User: The target is the cellobiose-specific IIB component of a Bacillota PTS system, possibly just one domain of it: MKKIVLICVAGMSTSLLVSHMRDAAKADNYECEINAYPIANAPNVIPEADIVLLGPQVKYMANKLKTEYPEKLIEAIDMRVYGMIDGKGALAQARRVMGE
The starting binder is a nanobody: EVQLVESGGGLVQAGDSLRLSCTASGRILSILHSAWFRQAPGKEREFVSVILWENGSTDYADSVRGRFSISADSAKNTVYLQMNSLKPEDTAVYYCAVLAGVRLPGSPDDIPDRHWGQGTQVTVSS

Predicted starting complex, target first:
Amino acid sequence: MKKIVLICVAGMSTSLLVSHMRDAAKADNYECEINAYPIANAPNVIPEADIVLLGPQVKYMANKLKTEYPEKLIEAIDMRVYGMIDGKGALAQARRVMGE
Amino acid sequence: EVQLVESGGGLVQAGDSLRLSCTASGRILSILHSAWFRQAPGKEREFVSVILWENGSTDYADSVRGRFSISADSAKNTVYLQMNSLKPEDTAVYYCAVLAGVRLPGSPDDIPDRHWGQGTQVTVSS
């Protein structure tokens, strides 16, 4: 079971994106956990993640986080995907980066 | 419930500029994100540009990066696409897309959804 972690600012856009990603996973019979957390939670949640997706508001932390967790998959969410709340696209991005 | 009015399309020569506008009206609580897409004859609708209204962050398709610029005016509920150095390959119907919250009468939930305009034709001749 894959653990997909989003590090994002809490809000309506993030909540809706996670909900749409879960819907896409269910539609594809893809078993995974998808949860979003603020940047303050990064030390607690990144170690257990199979992939970390960064929201646009925390994208500026990408290089720092990749340095702190060099063996973790850490990617910024495509802005077109986030902007349209494309849950299927966000899930596809995560799976593609994981090599699936 | 949300109505999007696009304007600014037309027929121009290669190298010209155009500015598209998209104004959202109706029962809008807030606009979260706006985007432009385009569809050339016989092709799939493709992403052009996006703006996140909360912080002004923008992104562009590689084919338009450096030539097109997206902006928003929150006071007017309007998103713009400034298109410079137009090429024949930019010929398409351009669609505005908006993620906006609306308030439904008697509903406790305000669920944001995607809304699309009817499109405006941009034709660039060589």
Where do they meet?

Reply: The modelled site spans the target's helical residues Met12, Ser13, Leu16, Met79, Arg80, Tyr82, Gly83 and Met84, plus Pro56, Gln57 and Ile85 in loops. Every structure and binding verdict here comes from computation rather than measurement. Numbering is sequential, with no antibody scheme. Mutations are always in the binder, and each mutant is built on and compared with the reference, the best design so far.

User: Glu54 in CDR2 hydrogen-bonds to target Gln57, Asp59 lies against target Met79, and Arg114 in CDR3 grips target Met84 and its backbone. Say we introduce Glu54→Asp, Asp59→Tyr and Arg114→Met. Gain, loss, or no real change?

Reply: A large predicted loss, with no reliable pose. Several polar groups change at once, so none can be singled out.

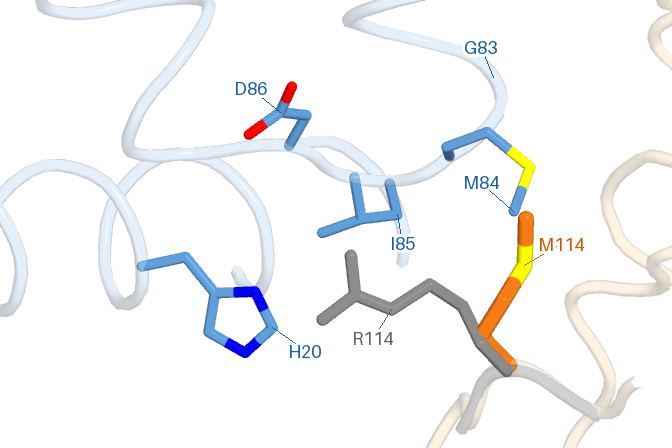
Arg114→Met overlaid on the earlier pose near target Met84 and Ile85, with the old side chain gray, the new one orange and the target blue. Here and below, any dashes link polar atoms that lie close in one sampled model; only those that persist from model to model count as bonds in the text.

User: Leu32 in CDR1 grazes target Met12 and Ser13, Asp59 meets target Met79, and Pro112 in CDR3 rests on target Met12 and Leu16. Should Leu32→Glu, Asp59→Glu and Pro112→Ile count as a gain of binding?

Reply: No, predicted binding falls sharply, and the pose is uncertain. Charge beside a methionine or the loss of proline's rigidity could each be costly.

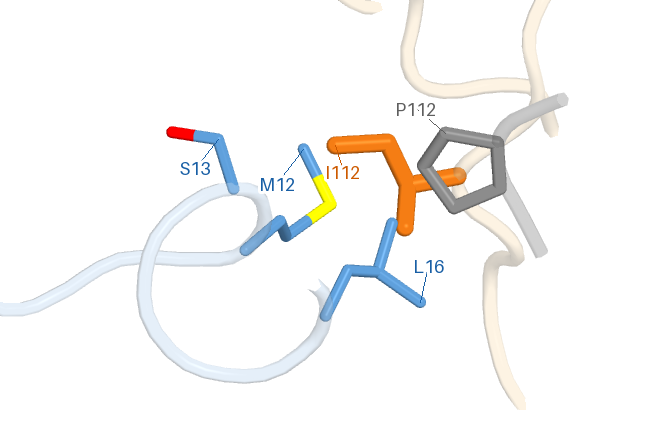
Pro112→Ile beside target Met12, Ser13 and Leu16.

User: Leu52 in CDR2 touches target Pro56, Met79 and Tyr82, Asn55 brushes target Gln57, and Leu99 in CDR3 covers target Ile85. Should Leu52→Ile, Asn55→Asp and Leu99→Gln bind worse than the reference?

Reply: Yes, far worse in the prediction, which finds no convincing complex. Altering two hydrophobic contacts together may be the cause.

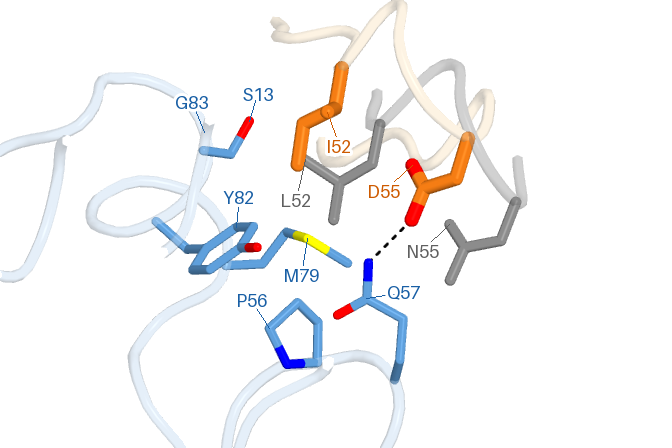
Leu52→Ile and Asn55→Asp near target Pro56, Gln57, Met79 and Tyr82.

User: Ser57 in CDR2 sits against target Met79. With Ser57→Gln, is it gain, loss or no change?

Reply: A predicted gain. The glutamine lies on target Pro56 and hydrogen-bonds to its backbone, probably because it reaches farther than serine. This becomes the reference.

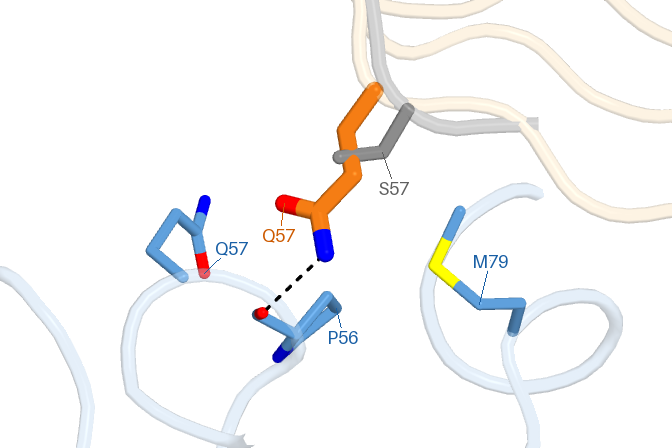
Ser57→Gln beside target Pro56, Gln57 and Met79.

User: Glu54 now only skims target Ser13 and Gln57. Does Glu54→Asp alone gain binding?

Reply: No, it is predicted to be neutral. Aspartate hydrogen-bonds to target Gln57, but binder Leu32 leaves target Met12, perhaps cancelling the benefit. Glu54 stays.

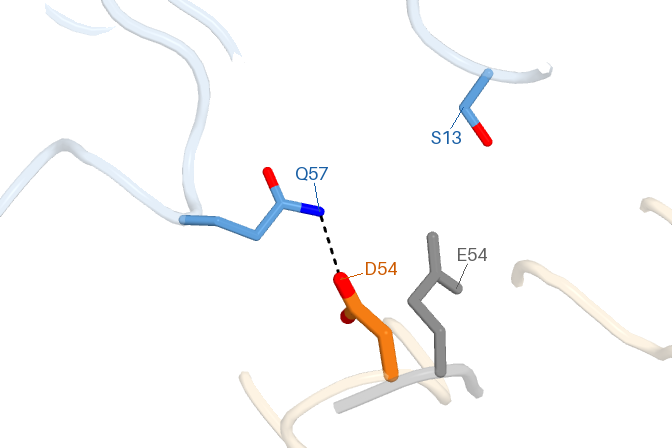
Glu54→Asp beside target Ser13 and Gln57.

User: Should Leu52→Asn, at the contact with target Pro56, Met79 and Tyr82, bind worse than the reference?

Reply: Yes, predicted binding is far weaker, with no dependable pose. Asparagine is similar in size, but its polar amide probably suits this hydrophobic cluster poorly.

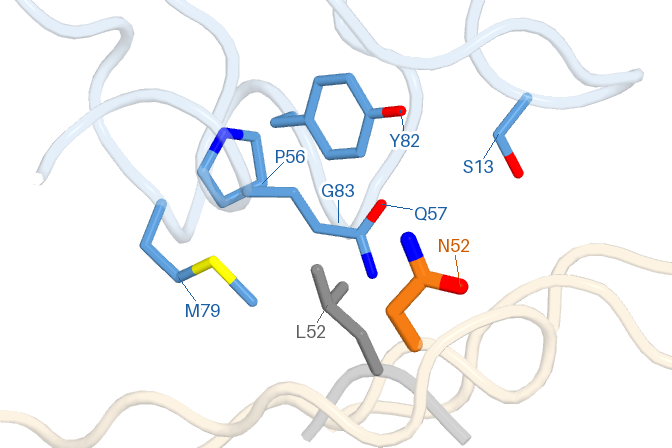
Leu52→Asn among target Pro56, Met79 and Tyr82.

User: The binder's Gln57 holds target Pro56 and its backbone. Say we make Gln57→Glu. Which way does binding go?

Reply: Steeply down, in the model. Glutamate moves onto target Met79. Binder Glu54 regains its bond to target Gln57, but binder Leu32 and Trp116 lose target Met12 and Met84, respectively. A carboxylate cannot donate a hydrogen bond to a backbone carbonyl, and its charge likely fits badly on this nonpolar patch.

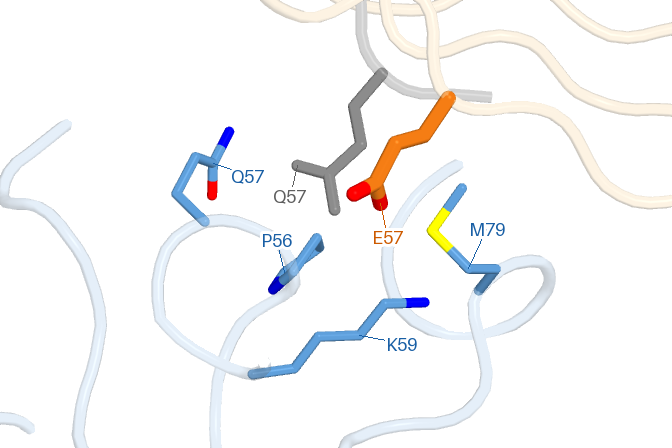
Gln57→Glu near target Pro56, Lys59 and Met79.

User: Leu52 contacts target Pro56, Met79 and Tyr82, Glu54 skims target Ser13 and Gln57, and Pro112 meets target Met12 and Leu16. Is Leu52→Val, Glu54→Asn and Pro112→Arg a gain-of-binding mutant?

Reply: No, it is predicted to lose heavily, and no pose is credible. Valine may fall short, or arginine may disrupt a hydrophobic contact, but the effects are inseparable.

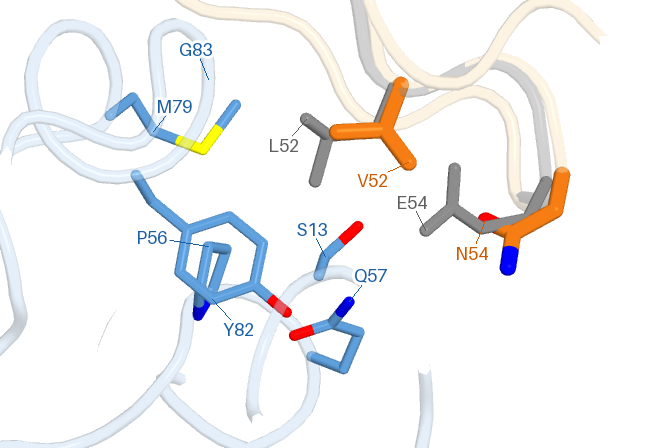
Leu52→Val and Glu54→Asn overlaid on the earlier pose near target Gln57, Met79 and Tyr82.

User: Arg114 lies along target Met84 and bonds to the backbone there and at Ile85. Should Arg114→Ser bind worse?

Reply: Yes, much worse by prediction, without a trustworthy pose. Serine is probably too short to cover the methionine or reach that backbone.

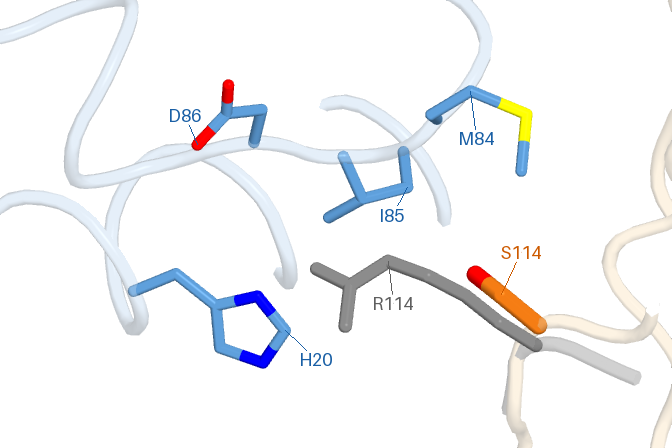
Arg114→Ser near target Met84 and Ile85.

User: Binder Gln57 holds target Pro56, Ile111 in CDR3 has no lasting contact, and Arg114 holds target Met84 and Ile85. Say we combine Gln57→Leu, Ile111→Ala and Arg114→Trp. Gain, loss or neither?

Reply: A large predicted gain, giving a new reference. Leu57 spans target Pro56 and Met79, while Ala111 remains off the interface. Trp114 covers target Met84 and bonds to its backbone, as an indole can offer both a broad face and a hydrogen-bond donor.

The surroundings shift too. Binder Ala35 and Phe47 reach target Met84 as Ala97 leaves it, binder Val50 trades target Met79 for Gly83, and binder Leu52 releases target Pro56. Better hydrophobic packing is a plausible reason, though no single mutation can take the credit.

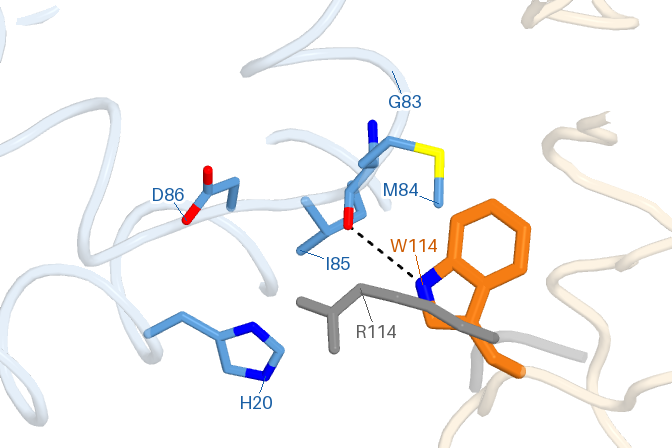
Arg114→Trp beside target Gly83, Met84 and Ile85.

User: Thr58 in CDR2 hardly reaches target Met79. Should Thr58→Arg count as a gain?

Reply: No, predicted binding is unchanged. Arginine makes equally little contact, suggesting a tolerant edge position. The reference stands.

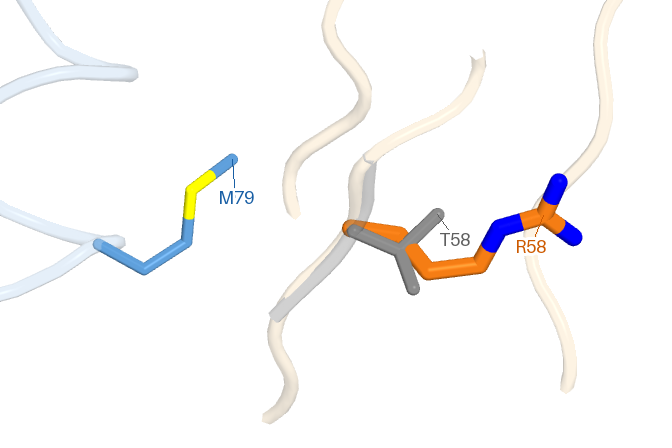
Thr58→Arg near target Met79.

User: Gly101 and Ala111 in CDR3 make no consistent contact, while Trp114 holds target Met84. Should Gly101→Ser, Ala111→Ile and Trp114→Arg bind worse?

Reply: Yes, far worse than the reference in the model. Ser101 grazes target Met12, Ile111 finds no steady partner, and Arg114 keeps the packing and backbone bond at target Met84. Yet the surrounding shifts reverse, with binder Ala35 and Phe47 leaving that methionine. Since Leu57 is still present, this points toward Trp114 as important, without excluding positions 101 and 111.

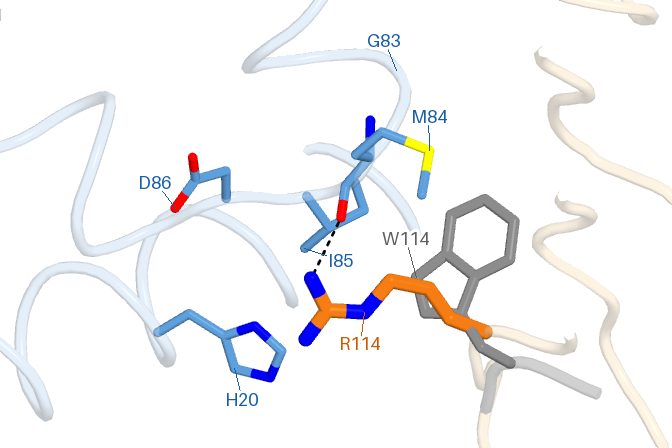
Trp114→Arg beside target Gly83, Met84 and Ile85.

User: Val50 in CDR2 nestles against target Gly83 and Met84. With Val50→Asn, gain, loss or no change?

Reply: A large predicted loss, leaving the pose unresolved. This snug, nonpolar spot probably gives an amide too few partners to make up for shedding water.

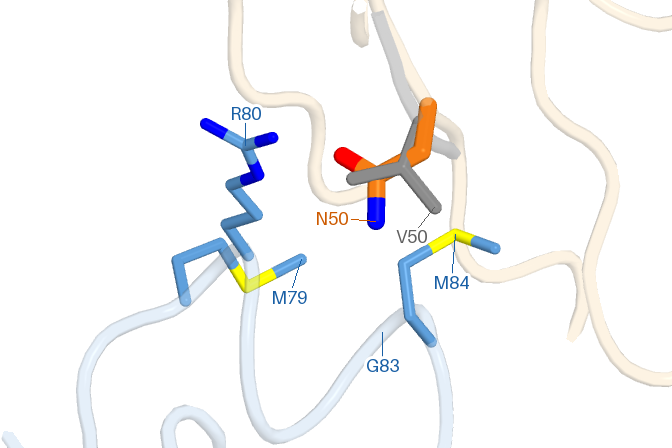
Val50→Asn overlaid on the earlier pose near target Gly83 and Met84.

User: Asn55 brushes target Gln57, Thr58 brushes target Met79, and Asp59 touches that methionine while bonding to target Arg80's backbone. Do Asn55→Gln, Thr58→Ile and Asp59→Glu gain binding?

Reply: No, together they are predicted to be neutral. Gln55 settles against target Gln57, Ile58 stays marginal, and Glu59 keeps target Met79 but drops the backbone bond. Small effects may cancel, and none of these is kept.

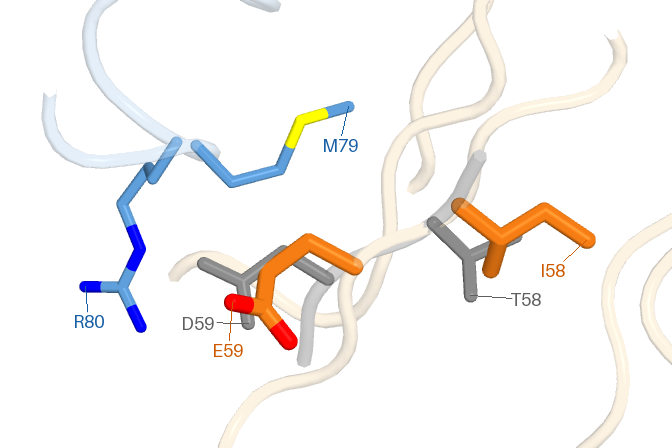
Asp59→Glu and Thr58→Ile near target Met79 and Arg80.

User: Leu32 rests on target Met12, Val50 on target Gly83 and Met84, and Asp59 on target Met79 and Arg80. Should Leu32→Arg, Val50→Arg and Asp59→Glu bind worse?

Reply: Yes, the prediction is far worse and gives no firm pose. Glu59 is tolerated in the previous mutant, so suspicion falls on the bulky, charged arginines at hydrophobic contacts.

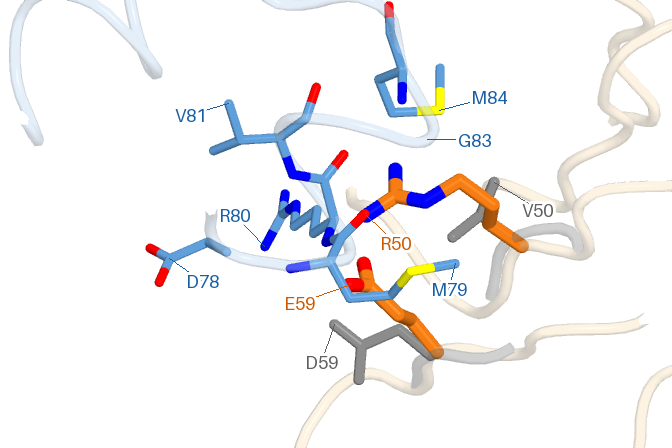
Val50→Arg and Asp59→Glu overlaid on the earlier pose near target Met79, Arg80 and Met84.

User: Leu52 now contacts target Met79 and Tyr82. Say we try Leu52→Phe. Gain, loss or neither?

Reply: A large predicted loss, with no reliable placement. Hydrophobicity alone seems insufficient, and the rigid ring may not fit the space leucine fills.

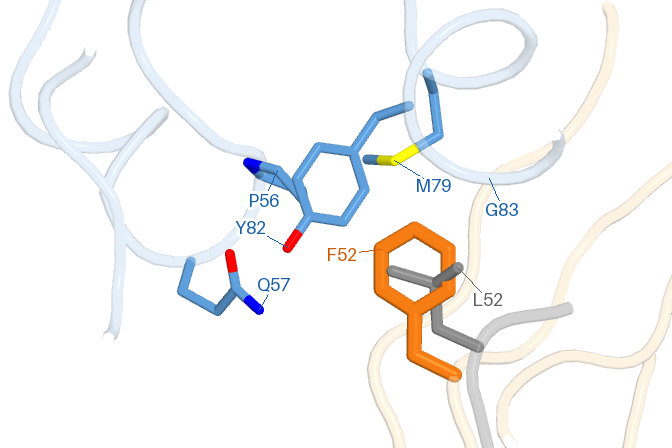
Leu52→Phe among target Pro56, Met79 and Tyr82.

User: Asn55 makes only glancing contact with target Gln57. Is Asn55→Asp alone a gain-of-binding mutation?

Reply: Yes, it gains predicted binding and becomes the reference. Aspartate presses against target Gln57 and hydrogen-bonds to it, plausibly because a carboxylate is a strong acceptor for the glutamine's amide. The earlier loss involving Asp55 thus more likely reflects Leu52→Ile or Leu99→Gln, although the background differs.

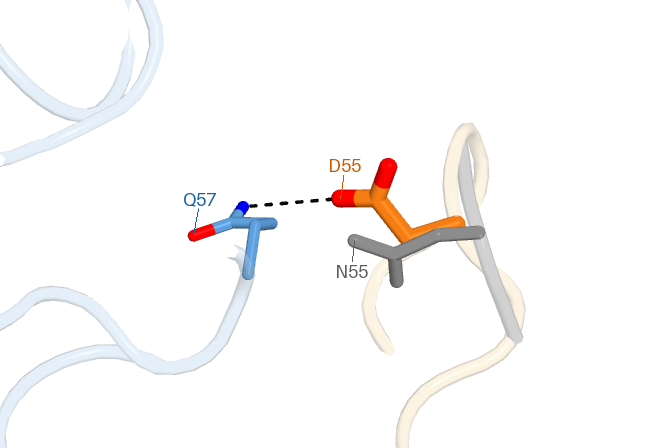
Asn55→Asp beside target Gln57.

User: Should Leu52→Arg, again at target Met79 and Tyr82, bind worse than the reference?

Reply: Yes, far worse as modelled, with no convincing pose. A long, charged side chain likely mismatches both the shape and chemistry of this spot.

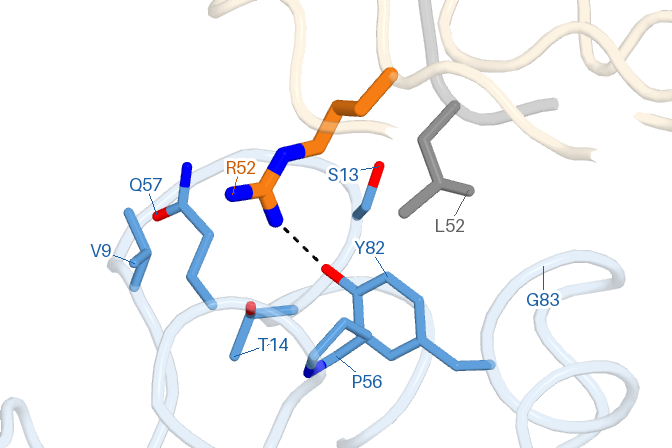
Leu52→Arg near target Ser13, Pro56 and Tyr82.

User: His33 in CDR1 bonds to target Ser13 and the Gly83 backbone, and touches target Tyr82, Gly83 and Ile85. Ala35 meets target Met84, and Asp59 holds target Met79 and Arg80. With His33→Leu, Ala35→Tyr and Asp59→Gln, gain, loss or no change?

Reply: A large predicted loss, in a different pose. Leu33 touches only target Gly83, Tyr35 bonds to that glycine's backbone, and Gln59 grazes target Met84. Losing histidine's hydrogen bonds or crowding the alanine's space could explain the move.

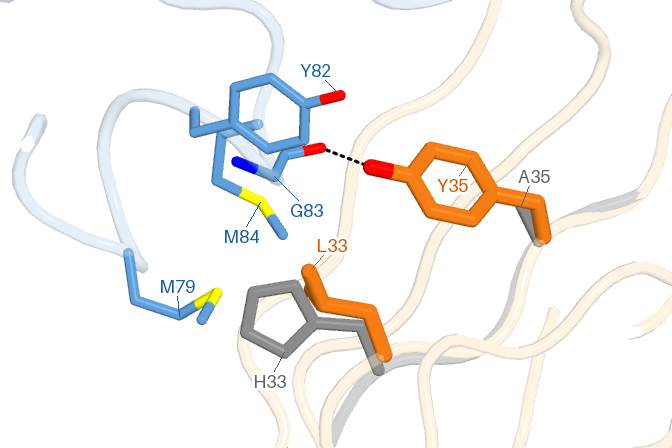
His33→Leu and Ala35→Tyr, with the old binder overlaid on the new pose, near target Tyr82, Gly83 and Met84.

User: Which design comes out best overall?

Reply: The one carrying Asn55→Asp, Ser57→Leu, Ile111→Ala and Arg114→Trp. It has a confidently modelled interface and is predicted to bind far better than the start.

Its sequence is: EVQLVESGGGLVQAGDSLRLSCTASGRILSILHSAWFRQAPGKEREFVSVILWEDGLTDYADSVRGRFSISADSAKNTVYLQMNSLKPEDTAVYYCAVLAGVRLPGSPDDAPDWHWGQGTQVTVSS

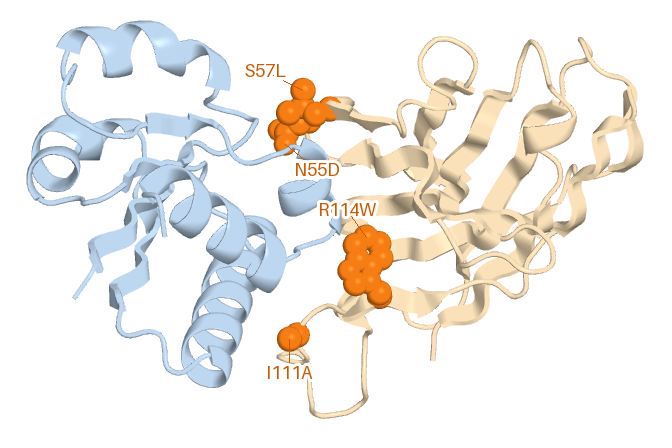
The final complex, with the target pale blue, the binder pale orange and side chains that differ from the start as orange spheres.

User: So what does this target want from a binder?

Reply: The predictions favor a close hydrophobic fit around target Met84, supplied by binder Ala35, Val50, framework Phe37 and Phe47, and a large side chain at 114, best seen with tryptophan. They favor leucine at binder 52 against target Met79 and Tyr82, and an uncharged side chain longer than serine at binder 57 against target Pro56. Binder Leu32 and Pro112 cover target Met12, and Leu99 covers target Ile85, though these are changed only in combinations.

Polar groups do best with specific partners: binder His33 with target Ser13 and Gly83, Asp55 with target Gln57, and Asp59 with the target's Arg80 backbone. Binder position 58 appears forgiving, as do conservative swaps at 54 and 59. The predictions argue against replacing Leu52, even with phenylalanine, and against a polar residue at 50, a negative charge at 57 or a small side chain at 114.